Side-chain edits in a minibinder against an ASCH domain-containing protein

The site on this ASCH domain-containing protein posed a problem of mixed chemistry. Acidic and basic side chains lay among aromatic and aliphatic ones, spread over helices, strands and loops, so a binder had to cover nonpolar surface while accommodating charges of both signs. A 65-residue minibinder was edited against this site, and each variant was compared with the parent sequence, meaning the best design up to that point. None of these binders was made or assayed, and all structures and effects on binding were predictions.

Target sequence: MKALSIMQPWAWLIVNGHKAIENRNWRCHYRGPVLIHAGKKVDTWARADLWRGRHPVTGAPIALDLPDAFDRGGIVGEAEIVDCVERSDDPWFVGRFGIVLRNARPLPFRPCKGALGFFEPKFEEA

Starting binder sequence: LDPFLIELFFASRRAFHRLNGIPSHVISDEEKALFKKYEAGKVTYDDIKKLFGDAYDIAYKELKQ

Predicted starting complex, target first:
């Protein structure tokens, strides 16, 4: 199954159903199931905005049950890619392309290496 | 840090990404460096303006209404 690596806190927002669009500078032609991989790097500005109670795209007040720490470097959930748009009124949309997601849900954290673009995750044995 | 400076700090980055169409998966080395300066309590208005240019001016105006 394909996976897509997403920086925290954005991966958390997606798998918990708060954000249903993933912003990229490339057009996505793939449709179907995708694993959500949380990268090792963190968007510190977006994390701080959320911790301050601010929407990291619009700046509007937002109240979420944020975890004490975000999981990094592994699979954190799954979703279905249903579209790729160049325009959207979704408050999470910014930039050139929005990958539209449905049926996002969290999965138990499973460490694995990420990669650029879509990749097939390889899991280490315990 | 001054509360208005803190709001401007975050609003400038949001405006910069909006204005330049920068997706959420992007954080530049310059942004990381400025955030460290913010965490140290040493960021200035000039620091923010230098990095974000016109987006700083837009964010400033929006915060003032």
């Amino acid at each position: 199954m394909k996976a897509l690596s997403i920086m925290q806190p954005w991966a958390w927002l997606i798998v918990n159903g708060h954000k249903a669009i993933e912003n990229r500078n490339w057009r996505c032609h793939y449709r179907g199931p995708v694993l959500i991989h949380a990268g090792k790097k963190v968007d510190t500005w977006a994390r701080a905005d959320l911790w301050r109670g601010r929407h990291p795209v619009t700046g509007a007040p937002i109240a979420l049950d944020l975890p004490d720490a975000f999981d990094r470097g592994g699979i954190v959930g799954e979703a279905e890619i249903v579209d790729c748009v160049e325009r959207s009124d979704d408050p999470w949309f910014v930039g050139r392309f929005g990958i539209v997601l449905r049926n996002a849900r969290p999965l138990p954290f499973r460490p694995c290496k990420g990669a650029l673009g879509f990749f097939e995750p390889k899991f280490e044995e315990a | 840090l001054d509360p208005f400076l803190i709001e401007l700090f975050f609003a400038s980055r949001r405006a910069f990404h909006r204005l330049n169409g920068i997706p959420s998966h992007v954080i530049s080395d310059e942004e990381k460096a400025l955030f460290k300066k913010y965490e140290a309590g040493k960021v200035t208005y000039d620091d923010i303006k230098k990095l974000f240019g016109d987006a700083y001016d837009i964010a400033y105006k929006e915060l003032k209404q």

In the starting model, binder helix 1 lay against the target's D43, W45, D49 and R52, and the loop after it reached the target's M7, W10 and N23 to N25. Binder helices 2 and 3 also converged on target W45.

The paired edits F9L and R13Y were expected to reduce affinity greatly. Both original helix 1 residues had rested against target W45, and R13 had also formed a salt bridge with target D43. The variant could not be placed reliably on the target. Leucine lacks the aromatic ring and tyrosine the positive charge, so either loss might have been responsible.

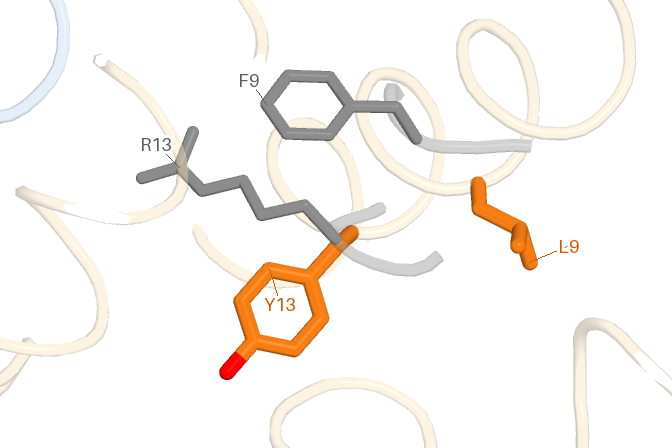
F9L and R13Y are shown with the old binder laid onto the new pose, old side chains in gray and new ones in orange, with no target residue (blue in other close-ups) near enough to draw. In every panel, a dashed line is a polar contact in that particular model; only those that persist from model to model count as bonds in the text.

S24P, in the binder loop, was also predicted to reduce affinity sharply. The serine had lain against target W10 and made a backbone hydrogen bond to it. Proline restricts the backbone and has no amide hydrogen, which may have distorted the loop, although there was no dependable model of the complex to confirm this.

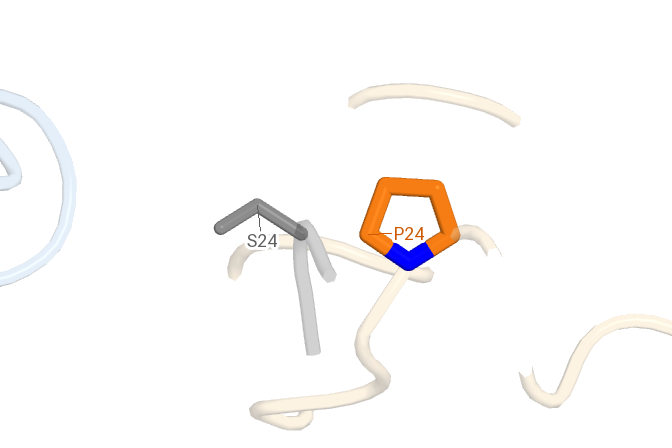
S24P is shown with the old binder superposed on the new pose and no target residue within drawing range.

Combining F10Y with K32R left the expected affinity about the same. Binder Y10 met target A48, D49 and R52 just as the phenylalanine had, suggesting room for a hydroxyl group. In helix 2, K32 had sat near the like charge of target K41, whereas R32 hydrogen-bonded to the backbone of target V42. Binder I27 also gained contact with target D43, but neither edit was kept.

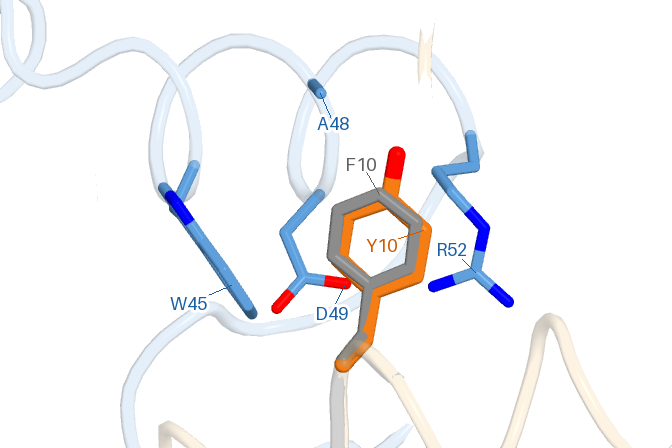
F10Y is shown with target W45, A48, D49 and R52.

For R14L, the prediction was a large reduction in affinity. This helix 1 arginine had formed a salt bridge with target D49 and lain along target P56, V57 and G59, despite the nearby positive charge of target R52. No trustworthy binding arrangement emerged with leucine. The long, charged side chain probably contributed more than any repulsion cost.

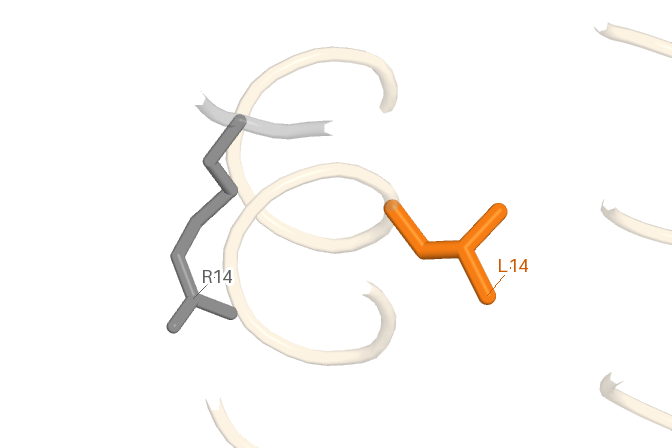
R14L is shown with the old binder overlaid on the new pose, without any target residue close enough to appear.

H25A was expected to make little difference to affinity. The loop histidine had hydrogen-bonded to the backbone of target N23 and leaned on target R24, while alanine only grazed target M7, W10 and E22. The histidine's contacts therefore seemed to offer little net benefit. The parent sequence stayed as it was.

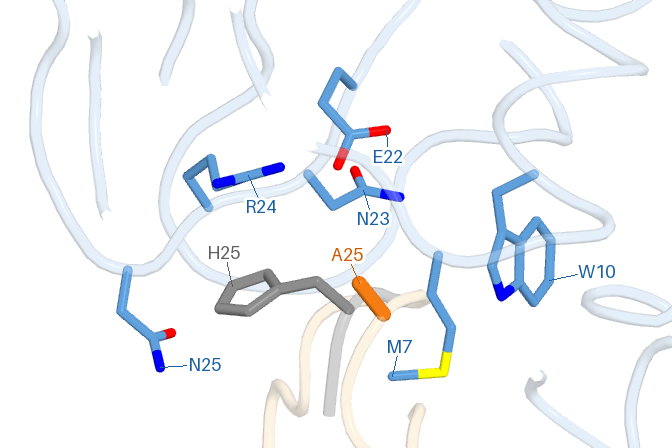
H25A is shown with target M7, W10, E22, N23, R24 and N25.

Together, F10W and H25N were predicted to reduce affinity substantially. The new tryptophan retained contact with target A48, D49 and R52 and reached target W45, but binder E7 lost its salt bridge to target R54. The asparagine stayed against target R24 without the histidine's hydrogen bond. The bulky indole may have shifted helix 1, though the two edits were not separated.

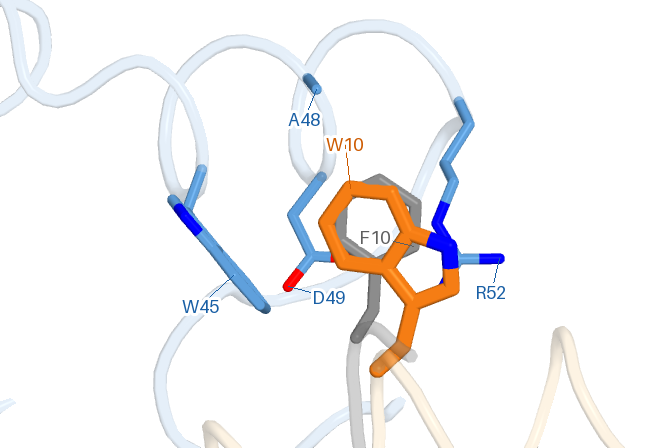
F10W is shown beside target W45, A48, D49 and R52.

With G21Y, predicted affinity was essentially unchanged. The loop glycine had been at the edge of contact with target G95 and R96. Tyrosine settled against G95, and binder F10 gained contact with target W45. This additional packing brought no evident advantage, and the edit was dropped.

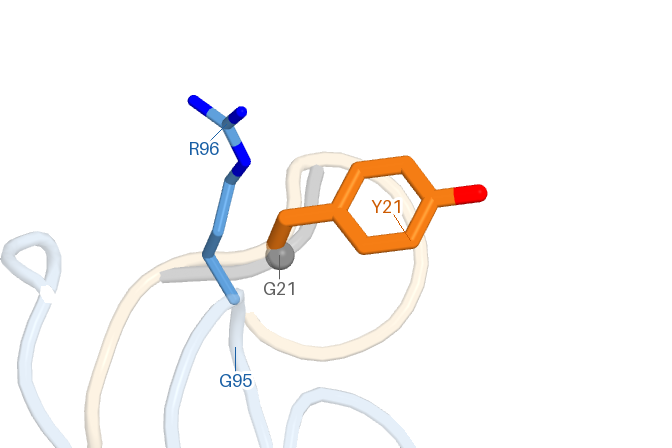
G21Y is shown with target G95 and R96.

K32D was expected to enhance affinity. The charge reversal in helix 2 replaced a close approach of two lysines with a salt bridge to target K41. Binder F10 also gained contact with target W45, and binder I27 with target K41 and W45. Turning repulsion into attraction was the likely explanation, consistent with the lack of gain in the variant carrying arginine here. K32D entered the parent sequence.

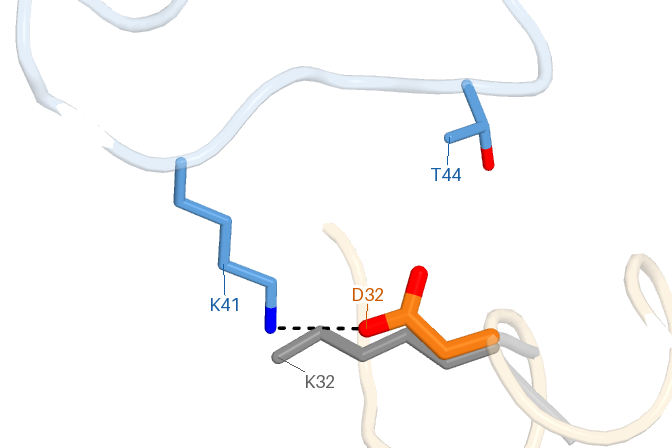
K32D is shown with target K41 and T44.

A large reduction in affinity was predicted for E7I with R18V, both in helix 1. Binder E7 had formed salt bridges with target R52 and R54, whereas isoleucine scarcely reached R52. Position 18 remained peripheral, with arginine skimming target V94 and valine skimming V57 and V94. Binder S24 also lost a hydrogen bond to target N23, and binder I27 lost contact with target W45. The missing salt bridges were a plausible cause, but R18V could have contributed.

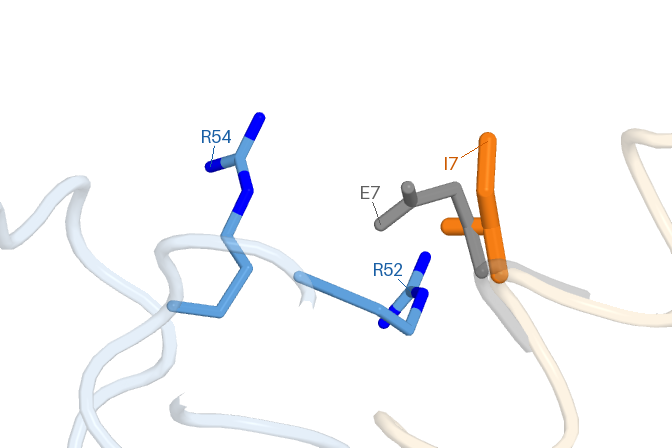
E7I is shown with target R52 and R54.

The variant carrying E7F and D32N was expected to reduce affinity. Each edit removed a negative charge that had faced a basic part of the target. Phenylalanine only brushed target R52, asparagine made marginal contact with target K41, T44 and W45, and binder I27 no longer rested on K41. Neither neutral residue could form a salt bridge, though the share of the loss due to each was unresolved.

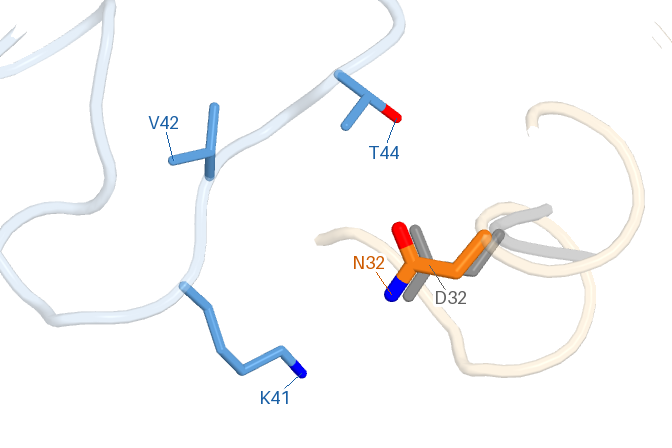
D32N is shown with target K41, V42 and T44.

I27V had no appreciable effect on predicted affinity. The smaller loop residue kept contact with target M7 and K41, exchanged target W45 for D43, and added a backbone hydrogen bond to K41. Either branched hydrophobic side chain appeared to suit this position, and the parent sequence retained isoleucine.

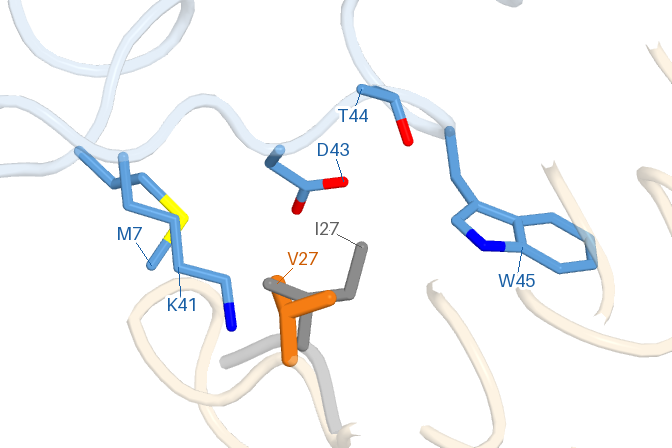
I27V is shown with target M7, K41, D43, T44 and W45.

F52I, in helix 3, was expected to reduce affinity markedly. Phenylalanine had rested against target W45, whereas isoleucine maintained no consistent contact with the target. The ring's reach and flat shape probably helped enclose the tryptophan, and might also have supported the binder's own fold.

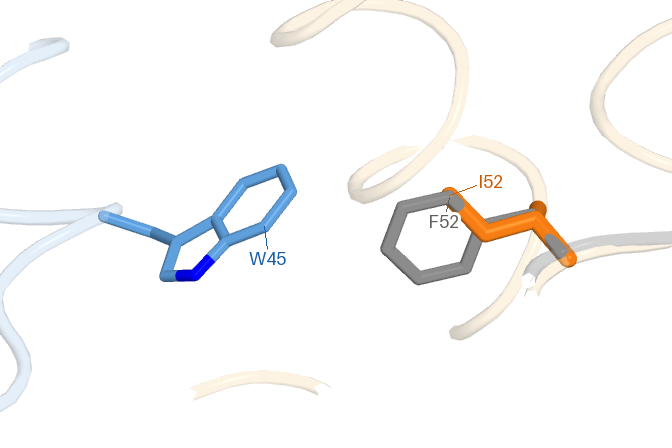
F52I is shown with target W45.

Introducing F9M and P23A together was predicted to enhance affinity. Methionine preserved the helix 1 contact with target W45, while alanine in the loop kept target N23 and R24 but gave up target N25. These contacts did not explain the gain. A more adaptable side chain or a less constrained loop could have helped, and both edits joined K32D in the parent sequence.

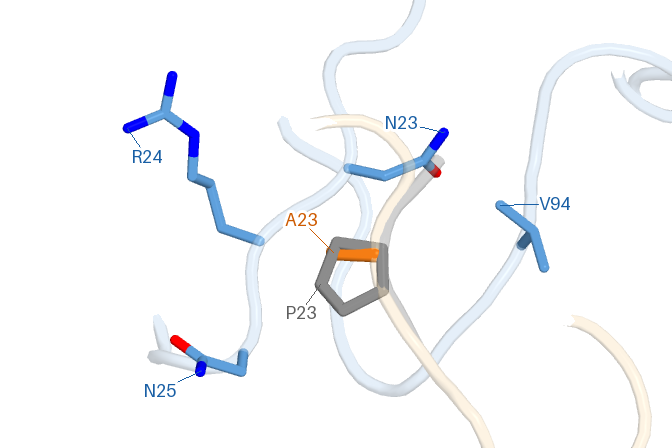
P23A is shown with target N23, R24, N25 and V94.

The loop edits A23E and H25N were expected to enhance affinity further. Binder E23 lay along target N23, R24 and N25, extending the alanine's contacts and placing an acid near an arginine, though without a modelled salt bridge. Binder N25 left the histidine's partners, target N23 and R24, to sit against target I6 and hydrogen-bond to the backbone of target M7. The pair may have seated the loop better, and both were carried forward. H25N had earlier accompanied a large predicted loss with F10W, so it could not be judged apart from its context.

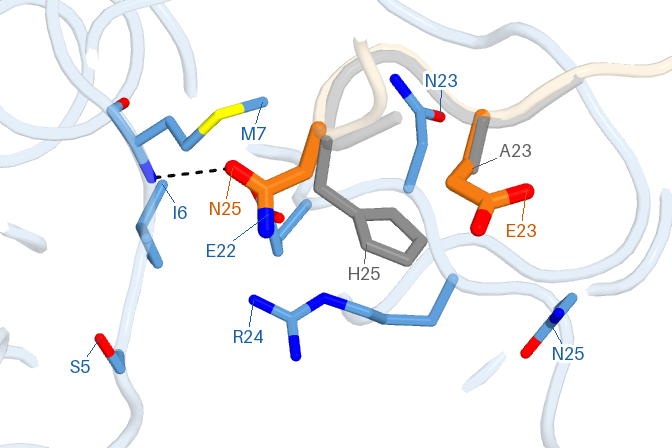
A23E and H25N are shown with target S5, I6, M7, E22, N23, R24 and N25.

Expected affinity held roughly steady when G21Y was combined with E31V. Tyrosine again met target G95, and valine in helix 2 preserved both the packing and the backbone hydrogen bond that E31 had made with target W45. Binder N25 gained contact with target W10 but lost its bond to the target M7 backbone, and binder S24 lost its backbone bond to target W10. Gains and losses may have balanced, and neither edit was retained.

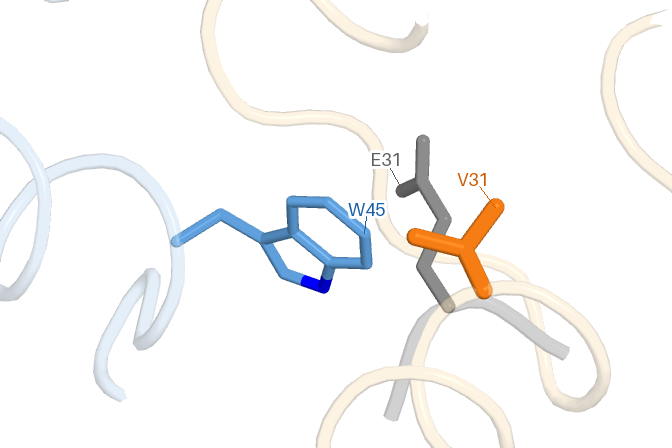
E31V is shown with target W45.

E23S with E31S was predicted to reduce affinity. Binder S23 kept only target R24 among the glutamate's partners. Binder S31 retained the backbone hydrogen bond to target W45 but replaced packing with a further hydrogen bond. Elsewhere, binder I27 reached target D43, and binder N25 lost its bond to the target M7 backbone. The short serines probably covered too little surface at one or both positions.

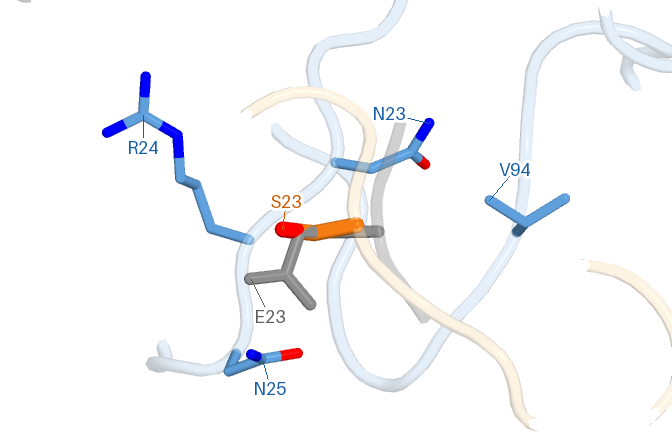
E23S is shown with target N23, R24, N25 and V94.

For N25H with I27T, a steep reduction in affinity was expected. Histidine lay against target W10 instead of engaging target I6 and M7, and threonine made only glancing contact with target K41, D43 and W45. Binder E23 also parted from target N25, binder S24 lost its backbone bond to target W10, and binder F52 left target W45. A larger residue at 25, a polar one at 27, or both may have unseated the loop and disturbed the wider interface.

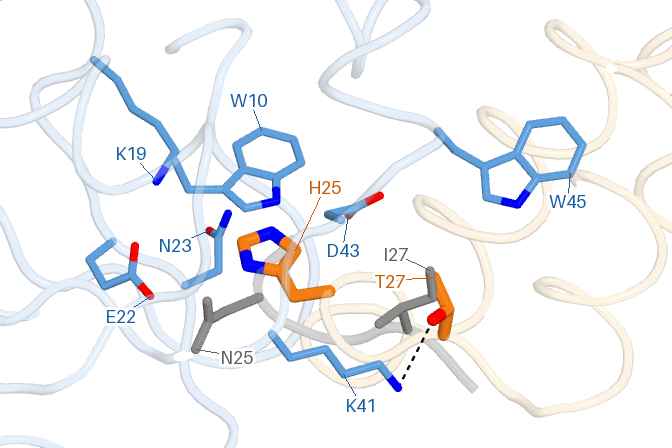
N25H and I27T are shown with target W10, K19, E22, N23, K41, D43 and W45.

The best design overall carried F9M, P23E, H25N and K32D relative to the start. Its interface was modelled with confidence, and the edits together were expected to enhance affinity greatly.

Final binder sequence: LDPFLIELMFASRRAFHRLNGIESNVISDEEDALFKKYEAGKVTYDDIKKLFGDAYDIAYKELKQ

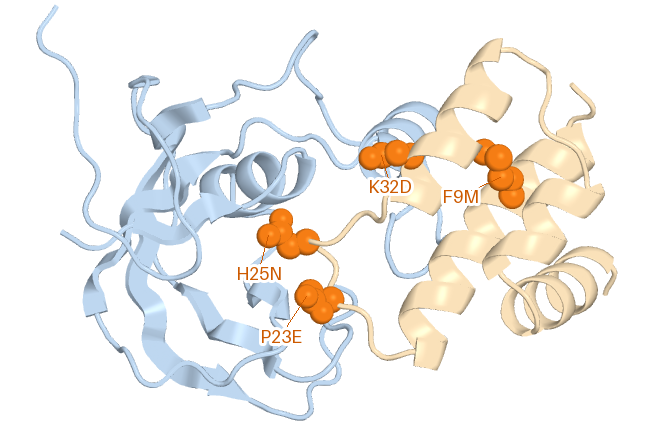
The whole final complex is shown with the target in pale blue, the binder in pale orange and the side chains that differ from the start as orange spheres.

Overall, the predictions favored a binder that surrounded target W45 with nonpolar surface, supplied by binder M9, F10, I27, L34, F35 and F52 and by the long side chains of R13 and E31. Phenylalanine was strongly preferred to isoleucine at 52. Position 10 accommodated phenylalanine or tyrosine, 27 isoleucine or valine, and 31 glutamate or valine. Around this cluster, the models favored complementary charges: binder E7 opposite target R52 and R54, binder R13 and R14 opposite target D43 and D49, and binder D32 opposite target K41. In the binder loop, they favored E23 and N25 together, flanking a retained S24.

The predictions argued directly against proline at binder position 24, leucine at 14 and isoleucine at 52. With less certainty, because the edits came in pairs, they also argued against removing the charges at 7, 13 or 32, leucine at 9, tryptophan at 10, and small polar side chains at 23, 27 or 31.